# Reading a nanobody interface through its mutants

The target, a bacterial metal-binding protein: MSSIHGHEVLQMMLASGESWTVASLEAAIRRRFGEEARFHTCSAENLSAAQLVAFLEKKGKFIAREEGLTTAENKICRH

The starting binder, a nanobody: DVQLVESGGGLVQPGGSLRLSCAYSGSIYKITVMDWYRQAPGKERELVAGIIIGDGDYADSTNYADSVKGRFTISRDSAKNTVYLQMNSLKPEDTAVYYCNAAQLLRYRLNDYWGQGTQVTVSS

This is the structural model for those sequences.
Amino acid sequence: MSSIHGHEVLQMMLASGESWTVASLEAAIRRRFGEEARFHTCSAENLSAAQLVAFLEKKGKFIAREEGLTTAENKICRH
Amino acid sequence: DVQLVESGGGLVQPGGSLRLSCAYSGSIYKITVMDWYRQAPGKERELVAGIIIGDGDYADSTNYADSVKGRFTISRDSAKNTVYLQMNSLKPEDTAVYYCNAAQLLRYRLNDYWGQGTQVTVSS
């Protein structure tokens, strides 16, 4: 089972145009990528959806707005 | 509010070992990331090691700065609300104040909490 890079989640957020709470984002990730999916970033591996969201928030990849969390293209793949 | 207390710092010779502890208490609901940072004089604070706390059947996920991989190990004892940093094969460049950081993930935002820091000095 291949691991899904966290930038795919950021791309999903950007493409949808939606805003999320932490809980609704985790649910959307599970629906899009599967309940059993595993995720990674450049520095972290073998993450659940919940762990990925926590890590991405810690890394400043989300923008908090009145309607909820979003992201921007400049937050994706900053390597 | 979350309180973080670091301990275990000190003076050690090159090649030596130390184990740092960070006890967390207070309103610890939804703490999801625990990190160790360090800051040497005149340098920027840098991430040393982190632990992303597992949920349900998921194990904790750990990550490390390249400069400490293979020498340092982060671990957690959930029963004691304590995170550890085992530091082996210490080098003079590891000399710094080490800070514990806890991230509490709320509805839309993350609260960060920091300890006061503990000094680690690696010198002959």
């Amino acid at each position: 089972m291949s691991s899904i890079h966290g930038h795919e989640v950021l791309q999903m957020m950007l493409a949808s145009g939606e805003s999320w709470t932490v809980a609704s984002l985790e649910a959307a990730i599970r629906r899009r990528f599967g309940e059993e999916a595993r995720f990674h970033t450049c520095s972290a591996e073998n993450l659940s959806a919940a762990q990925l969201v926590a890590f991405l928030e810690k890394k400043g990849k989300f923008i908090a707005r009145e309607e909820g969390l979003t992201t921007a293209e400049n937050k994706i793949c900053r390597h | 509010d979350v309180q973080l207390v670091e301990s275990g710092g000190g003076l050690v010779q090159p090649g030596g070992s130390l184990r740092l502890s960070c006890a967390y208490s207070g309103s610890i609901y939804k703490i999801t990331v625990m990190d160790w940072y360090r800051q040497a004089p005149g340098k920027e604070r840098e991430l040393v090691a982190g632990i992303i706390i597992g949920d349900g059947d998921y194990a904790d996920s750990t990550n490390y700065a390249d400069s400490v991989k293979g020498r340092f190990t982060i671990s957690r004892d959930s029963a004691k609300n304590t995170v550890y940093l085992q530091m082996n094969s210490l080098k003079p460049e590891d000399t710094a104040v080490y800070y514990c950081n806890a991230a509490q993930l709320l509805r839309y935002r993350l609260n960060d909490y920091w300890g006061q820091g503990t000094q680690v000095t690696v010198s002959s």

The site centers on a helical stretch of the target carrying Gln51, Ala54, Phe55, Glu57 and Lys58, with Thr21, Val22, Arg38, Leu47 and Ser48 nearby. Numbering runs sequentially along each chain, without an antibody scheme.

Every structure and outcome here comes from computation, not from an assay. Each mutant is made from, and compared with, the best design so far: the reference.

## p.Asp112Thr

Imagine a binder differing from the reference only by p.Asp112Thr. How would its affinity compare? It is predicted to be lower. Asp112, in CDR3, forms a salt bridge with the target's Lys58. Neutral threonine cannot supply that charge, which may be why the mutant has no reliable pose.

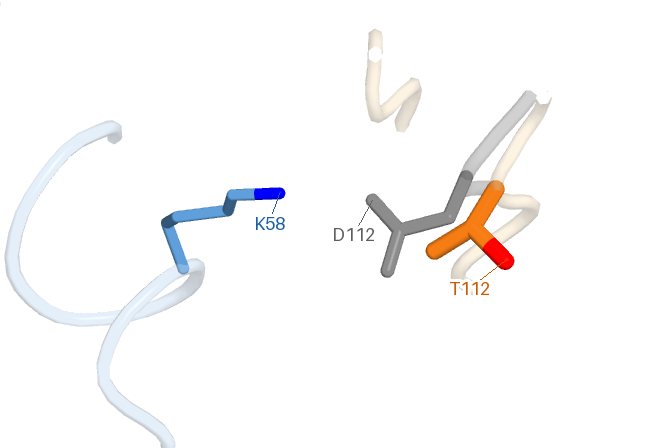
The p.Asp112Thr mutant overlaid on the reference pose near Lys58, with the old side chain gray, the new one orange and target residues blue. In every panel, a dashed line is a polar contact in that particular model; the text counts only contacts that most of the models share.

## p.Val33Ile

What does p.Val33Ile do to target engagement? It is predicted to be much stronger. In CDR1, Val33 rests against the target's Ala54. Isoleucine keeps that contact and also reaches Lys58, so its extra carbon probably fills spare room beside the helix. This mutant becomes the reference.

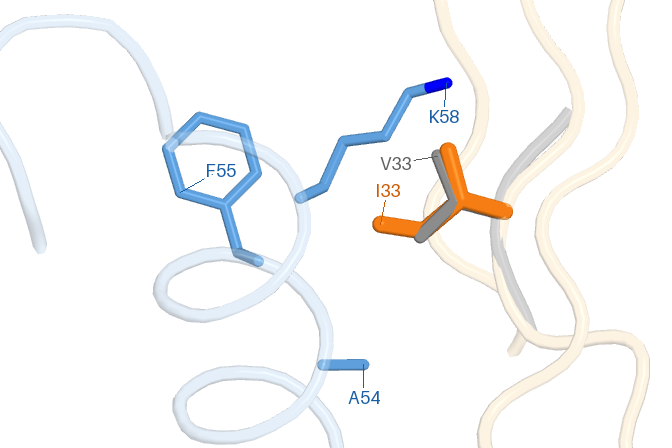
The p.Val33Ile swap with target Ala54, Phe55 and Lys58.

## p.Arg107Lys

Is binding lost with p.Arg107Lys? No, it is predicted to be preserved. Either CDR3 residue lies against the target's Thr21 and makes a backbone-to-backbone hydrogen bond with Val22, which needs no particular side-chain tip. The reference stays.

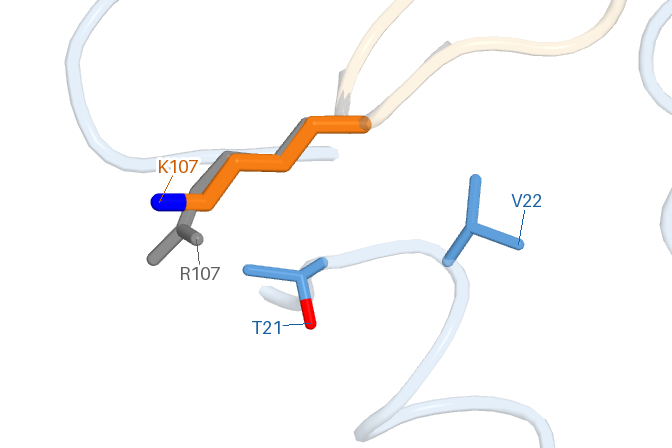
The p.Arg107Lys swap with target Thr21 and Val22.

## p.Asp35Asn/p.Tyr58Trp/p.Leu106Asp

Is p.Asp35Asn/p.Tyr58Trp/p.Leu106Asp better, worse or the same? Far worse, by prediction, with no dependable pose. In the reference, CDR1's Asp35 pairs with the target's Lys58, CDR2's Tyr58 leans on Arg38 and Ser48, and CDR3's Leu106 grazes Val22. Removing a salt bridge, enlarging a ring or putting charge near a nonpolar group could each hurt, and this mutant cannot separate them.

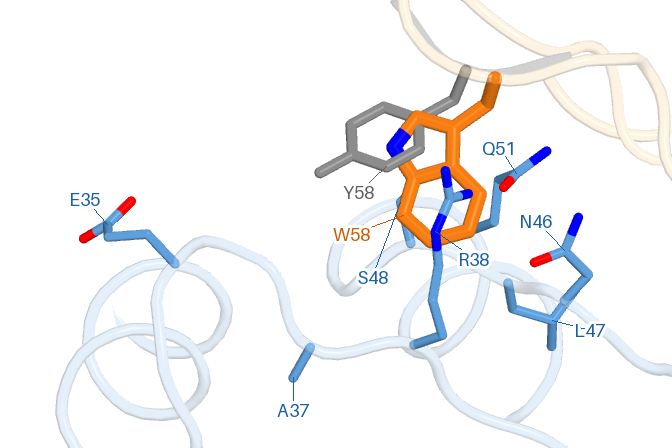
The p.Tyr58Trp swap, with the mutant overlaid on the reference pose near target Arg38, Ser48 and Gln51.

## p.Tyr58Leu

Suppose the only change is p.Tyr58Leu. How does affinity compare? It is predicted to be much lower. Where tyrosine lies against the target's Arg38 and Ser48, leucine only brushes Arg38. It seems a poor fit for the surface the ring covers.

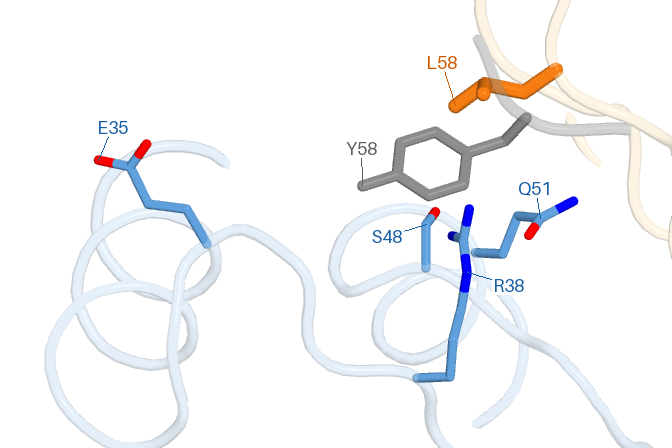
The p.Tyr58Leu swap with target Glu35, Arg38, Ser48 and Gln51.

## p.Gly54Leu/p.Arg107Lys/p.Arg109Val

What follows for engagement from p.Gly54Leu/p.Arg107Lys/p.Arg109Val? It is probably much weaker, and the model cannot place the binder with confidence. In the reference, CDR2's Gly54 skims the target's Gln51, and CDR3's Arg109 skims Glu57. Since Lys107 alone is tolerated, suspicion falls on added bulk at 54, lost charge at 109, or both.

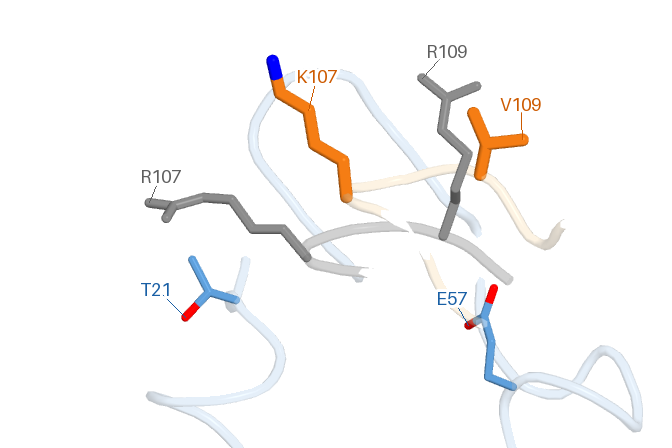
The p.Arg107Lys and p.Arg109Val swaps with target Thr21 and Glu57.

## p.Ala103Trp

Does p.Ala103Trp cost binding? Yes, predicted binding declines sharply. Both alanine and tryptophan touch the target's Lys58 from CDR3. In the mutant, however, the binder's Asn101 loses its hydrogen bond to Lys58, and Leu105 loses contact with Glu57. The large ring appears to crowd its neighbors out of place.

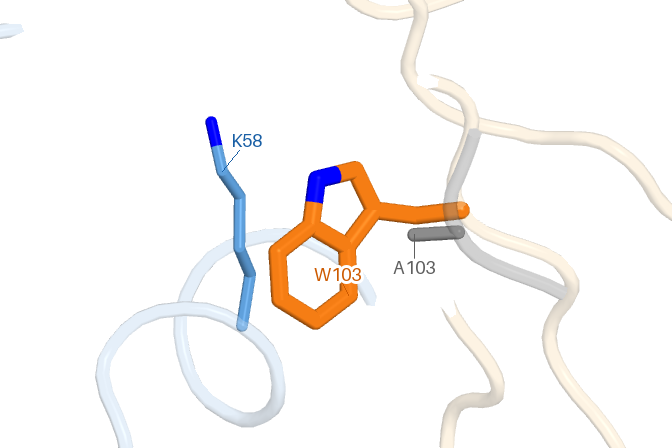
The p.Ala103Trp swap with target Lys58.

## p.Tyr58Ile

Is p.Tyr58Ile better, worse or the same for binding? About the same in the model, so the reference stays. Isoleucine gives up the target's Arg38 but keeps Ser48. Leucine loses Ser48 and fares much worse, which suggests that this contact matters more than having an aromatic ring.

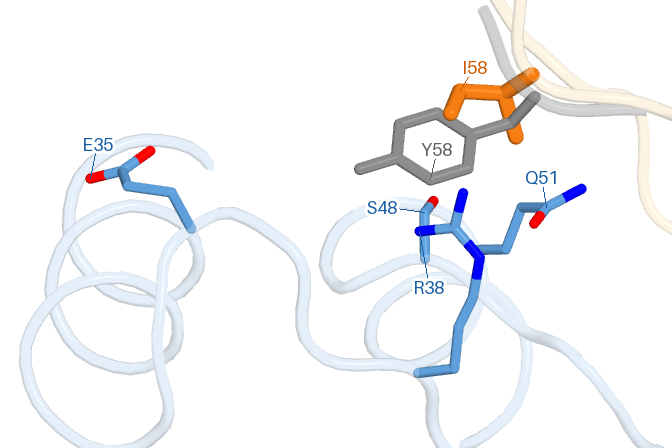
The p.Tyr58Ile swap with target Glu35, Arg38, Ser48 and Gln51.

## p.Ile33Phe

Picture the reference with p.Ile33Phe. Where does its affinity land? Far lower, the prediction says. Ile33 fits against the target's Ala54 and Lys58, whereas phenylalanine yields no trustworthy pose. A space that favors isoleucine over valine may still be too tight for a rigid ring.

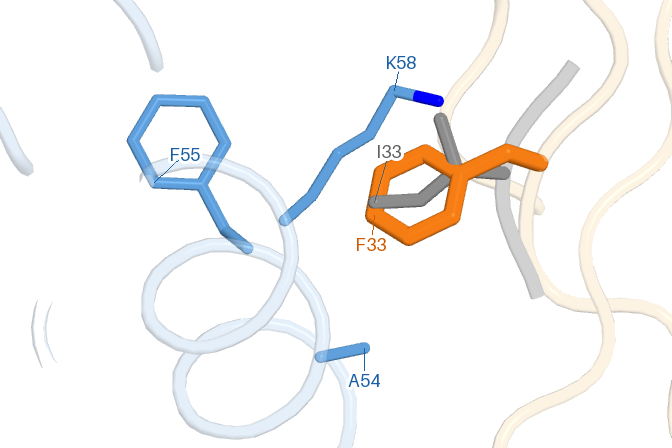
The p.Ile33Phe swap with target Ala54, Phe55 and Lys58.

## p.Asp112Glu

What should p.Asp112Glu do to engagement? It is expected to strengthen it. Glutamate keeps the salt bridge to the target's Lys58 and also packs against that residue. Together with the threonine result, this suggests that the position needs negative charge and benefits from extra reach. This mutant is the new reference.

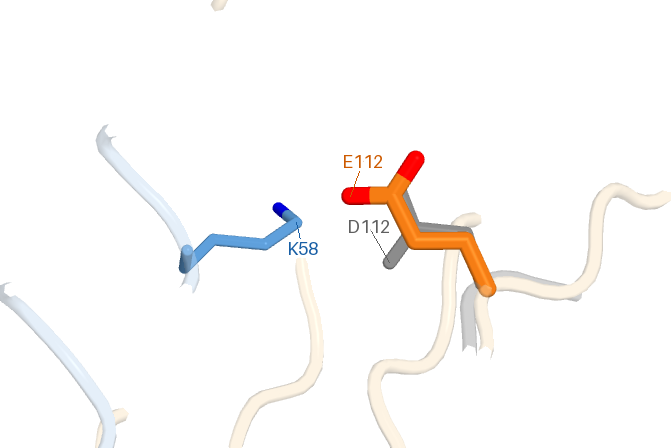
The p.Asp112Glu swap with target Lys58.

## p.Gly54His

Is binding lost with p.Gly54His? Yes, it is predicted to fall steeply, and no convincing pose emerges. The binder's Gly54 makes only glancing contact with the target's Gln51. Histidine may lack room there, or CDR2 may need a backbone shape that glycine adopts most easily.

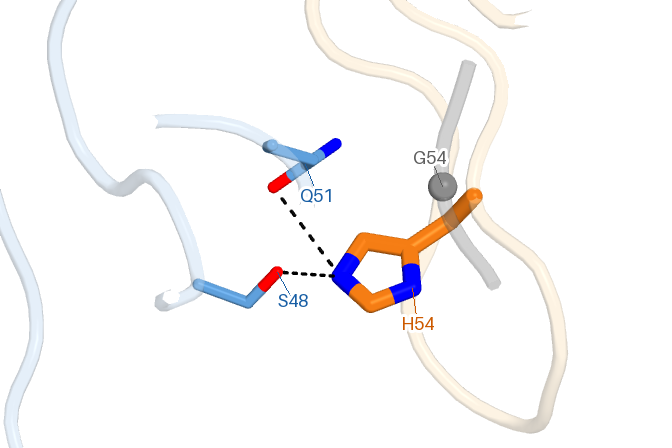
The p.Gly54His swap with target Ser48 and Gln51.

## p.Gly54Asn

Does p.Gly54Asn come out better, worse or the same? Much worse, as modelled. Asparagine is smaller than histidine and can often replace glycine in turns, yet it too leaves the pose uncertain. The faint contact with the target's Gln51 doesn't explain this, though a need for minimal bulk would fit every mutant here.

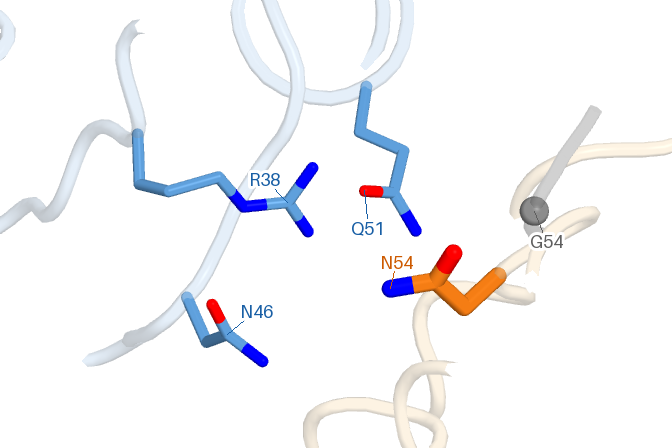
The p.Gly54Asn swap with target Arg38, Asn46 and Gln51.

## p.Ile52Tyr/p.Ile53Leu/p.Tyr108Glu

Imagine making p.Ile52Tyr/p.Ile53Leu/p.Tyr108Glu. How would affinity compare? It is predicted to be much lower, with no credible pose. In the reference, CDR2's Ile52 nestles against the target's Leu47, Gln51 and Phe55, and its backbone hydrogen-bonds to Gln51. Ile53 just grazes Gln51, while CDR3's Tyr108 covers Thr21 and Gly68. Crowding at 52 and charge at 108 are plausible causes, but no swap is isolated.

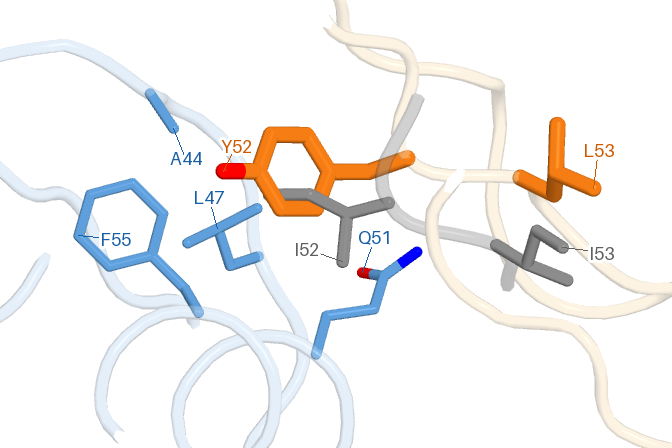
The p.Ile52Tyr and p.Ile53Leu swaps with target Ala44, Leu47, Gln51 and Phe55.

## p.Leu105Met/p.Arg107Lys/p.Leu110Ser

How does engagement respond to p.Leu105Met/p.Arg107Lys/p.Leu110Ser? It is predicted to be stronger, and all three CDR3 swaps enter the reference.

Met105 keeps leucine's contacts with the target's Val22, Ala54 and Glu57 but drops Val53. Lys107 behaves like the arginine. Ser110 retains a backbone hydrogen bond to Glu57 and trades leucine's packing on Glu57 and Lys58 for another hydrogen bond to Glu57, a natural partner for a hydroxyl.

Elsewhere, the binder's Asp55 gains a hydrogen bond to Ser48 and contact with Ala50, while its Tyr37 loses a hydrogen bond to Lys58. Lys107 alone makes little difference on an earlier reference, but the credit cannot be assigned to any one swap.

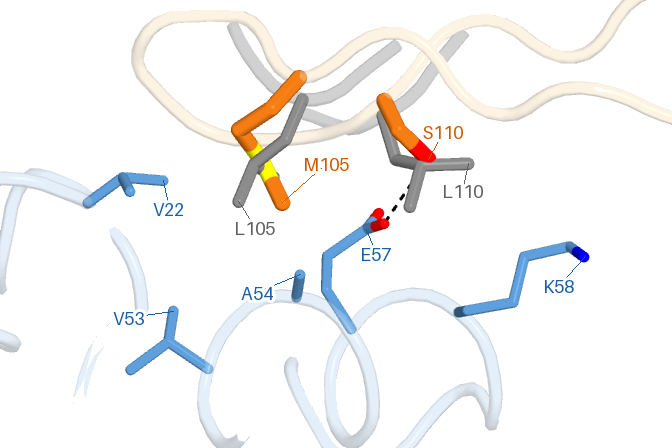
The p.Leu105Met and p.Leu110Ser swaps with target Val22, Val53, Ala54, Glu57 and Lys58.

## p.Ala59Thr

Does binding suffer with p.Ala59Thr? No, it is expected to hold about steady. This CDR2 position hydrogen-bonds to the target's Gln51 through its backbone, which threonine does too. The reference keeps alanine.

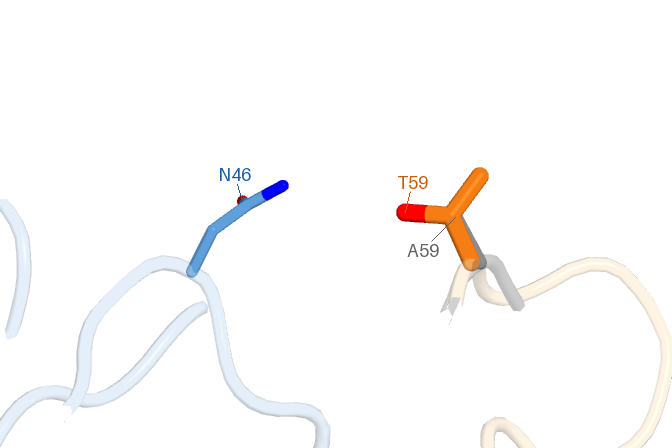
The p.Ala59Thr swap with target Asn46.

## p.Asp35Ser

Is p.Asp35Ser better, worse or the same? Far worse, according to the prediction. Serine is too short and lacks the charge to replace Asp35's salt bridge with the target's Lys58, and the pose becomes unreliable. The earlier mutant containing Asn35 also removes this charge, so both results point toward needing an acid here.

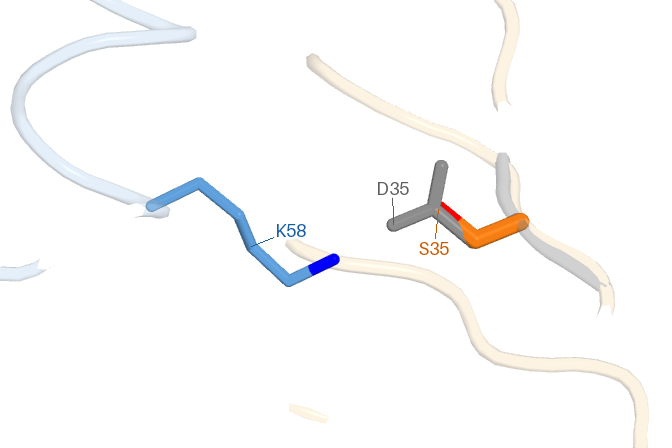
The p.Asp35Ser mutant overlaid on the reference pose near target Lys58.

## p.Tyr108Met

With only p.Tyr108Met changed, how does affinity compare? It is predicted to be lower. Methionine keeps tyrosine's contacts with the target's Thr21 and Gly68 and adds Leu69. However, the binder's Glu112 loses its salt bridge to Lys58, and Asp55 leaves Ala50. The ring may help set the angle of the whole binder.

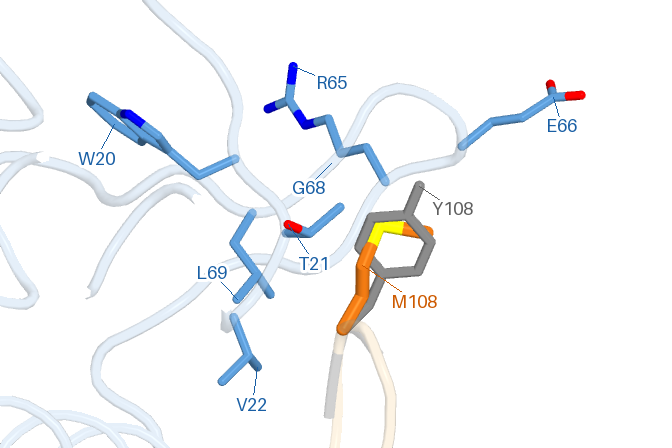
The p.Tyr108Met swap with target Thr21, Gly68 and Leu69.

## What this target wants

The best design carries p.Val33Ile/p.Leu105Met/p.Arg107Lys/p.Leu110Ser/p.Asp112Glu. It is predicted to bind far better than the start, with moderate confidence in the modelled interface.

Its sequence: DVQLVESGGGLVQPGGSLRLSCAYSGSIYKITIMDWYRQAPGKERELVAGIIIGDGDYADSTNYADSVKGRFTISRDSAKNTVYLQMNSLKPEDTAVYYCNAAQMLKYRSNEYWGQGTQVTVSS

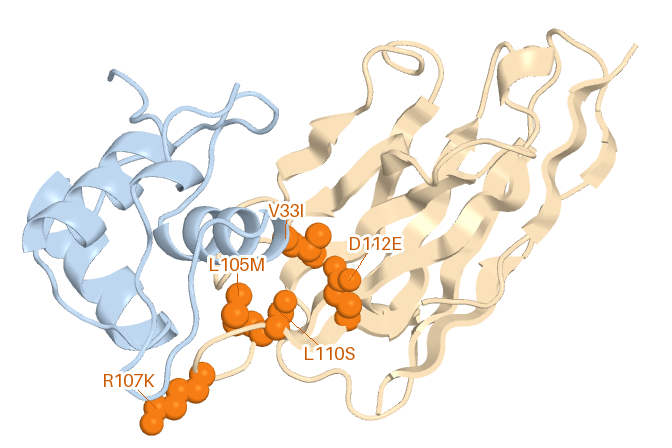
The final complex, with the target pale blue, the binder pale orange and the side chains that differ from the start as orange spheres.

Above all, the predictions favor surrounding the target's Lys58 with complementary chemistry: acids at binder positions 35 and 112, preferably glutamate at 112, a hydrogen bond from Asn101, and a small residue at 103. They also favor medium-sized nonpolar side chains along the helix, with Ile33 against the target's Ala54, Phe55 and Lys58. Ile52 covers the target's Leu47, Gln51 and Phe55, though it is never swapped alone.

Toward the edges, the favored binder has tyrosine or isoleucine at 58 to reach the target's Ser48, and tyrosine at 108. Met105 and Ser110 suit the area around the target's Glu57, with support only as part of a combination. Binder positions 59 and 107 hydrogen-bond through their backbones and tolerate the modest swaps tried.

The predictions argue against neutralizing either acid at 35 or 112, putting large rings at 33 or 103, using leucine at 58, or replacing the binder's Gly54.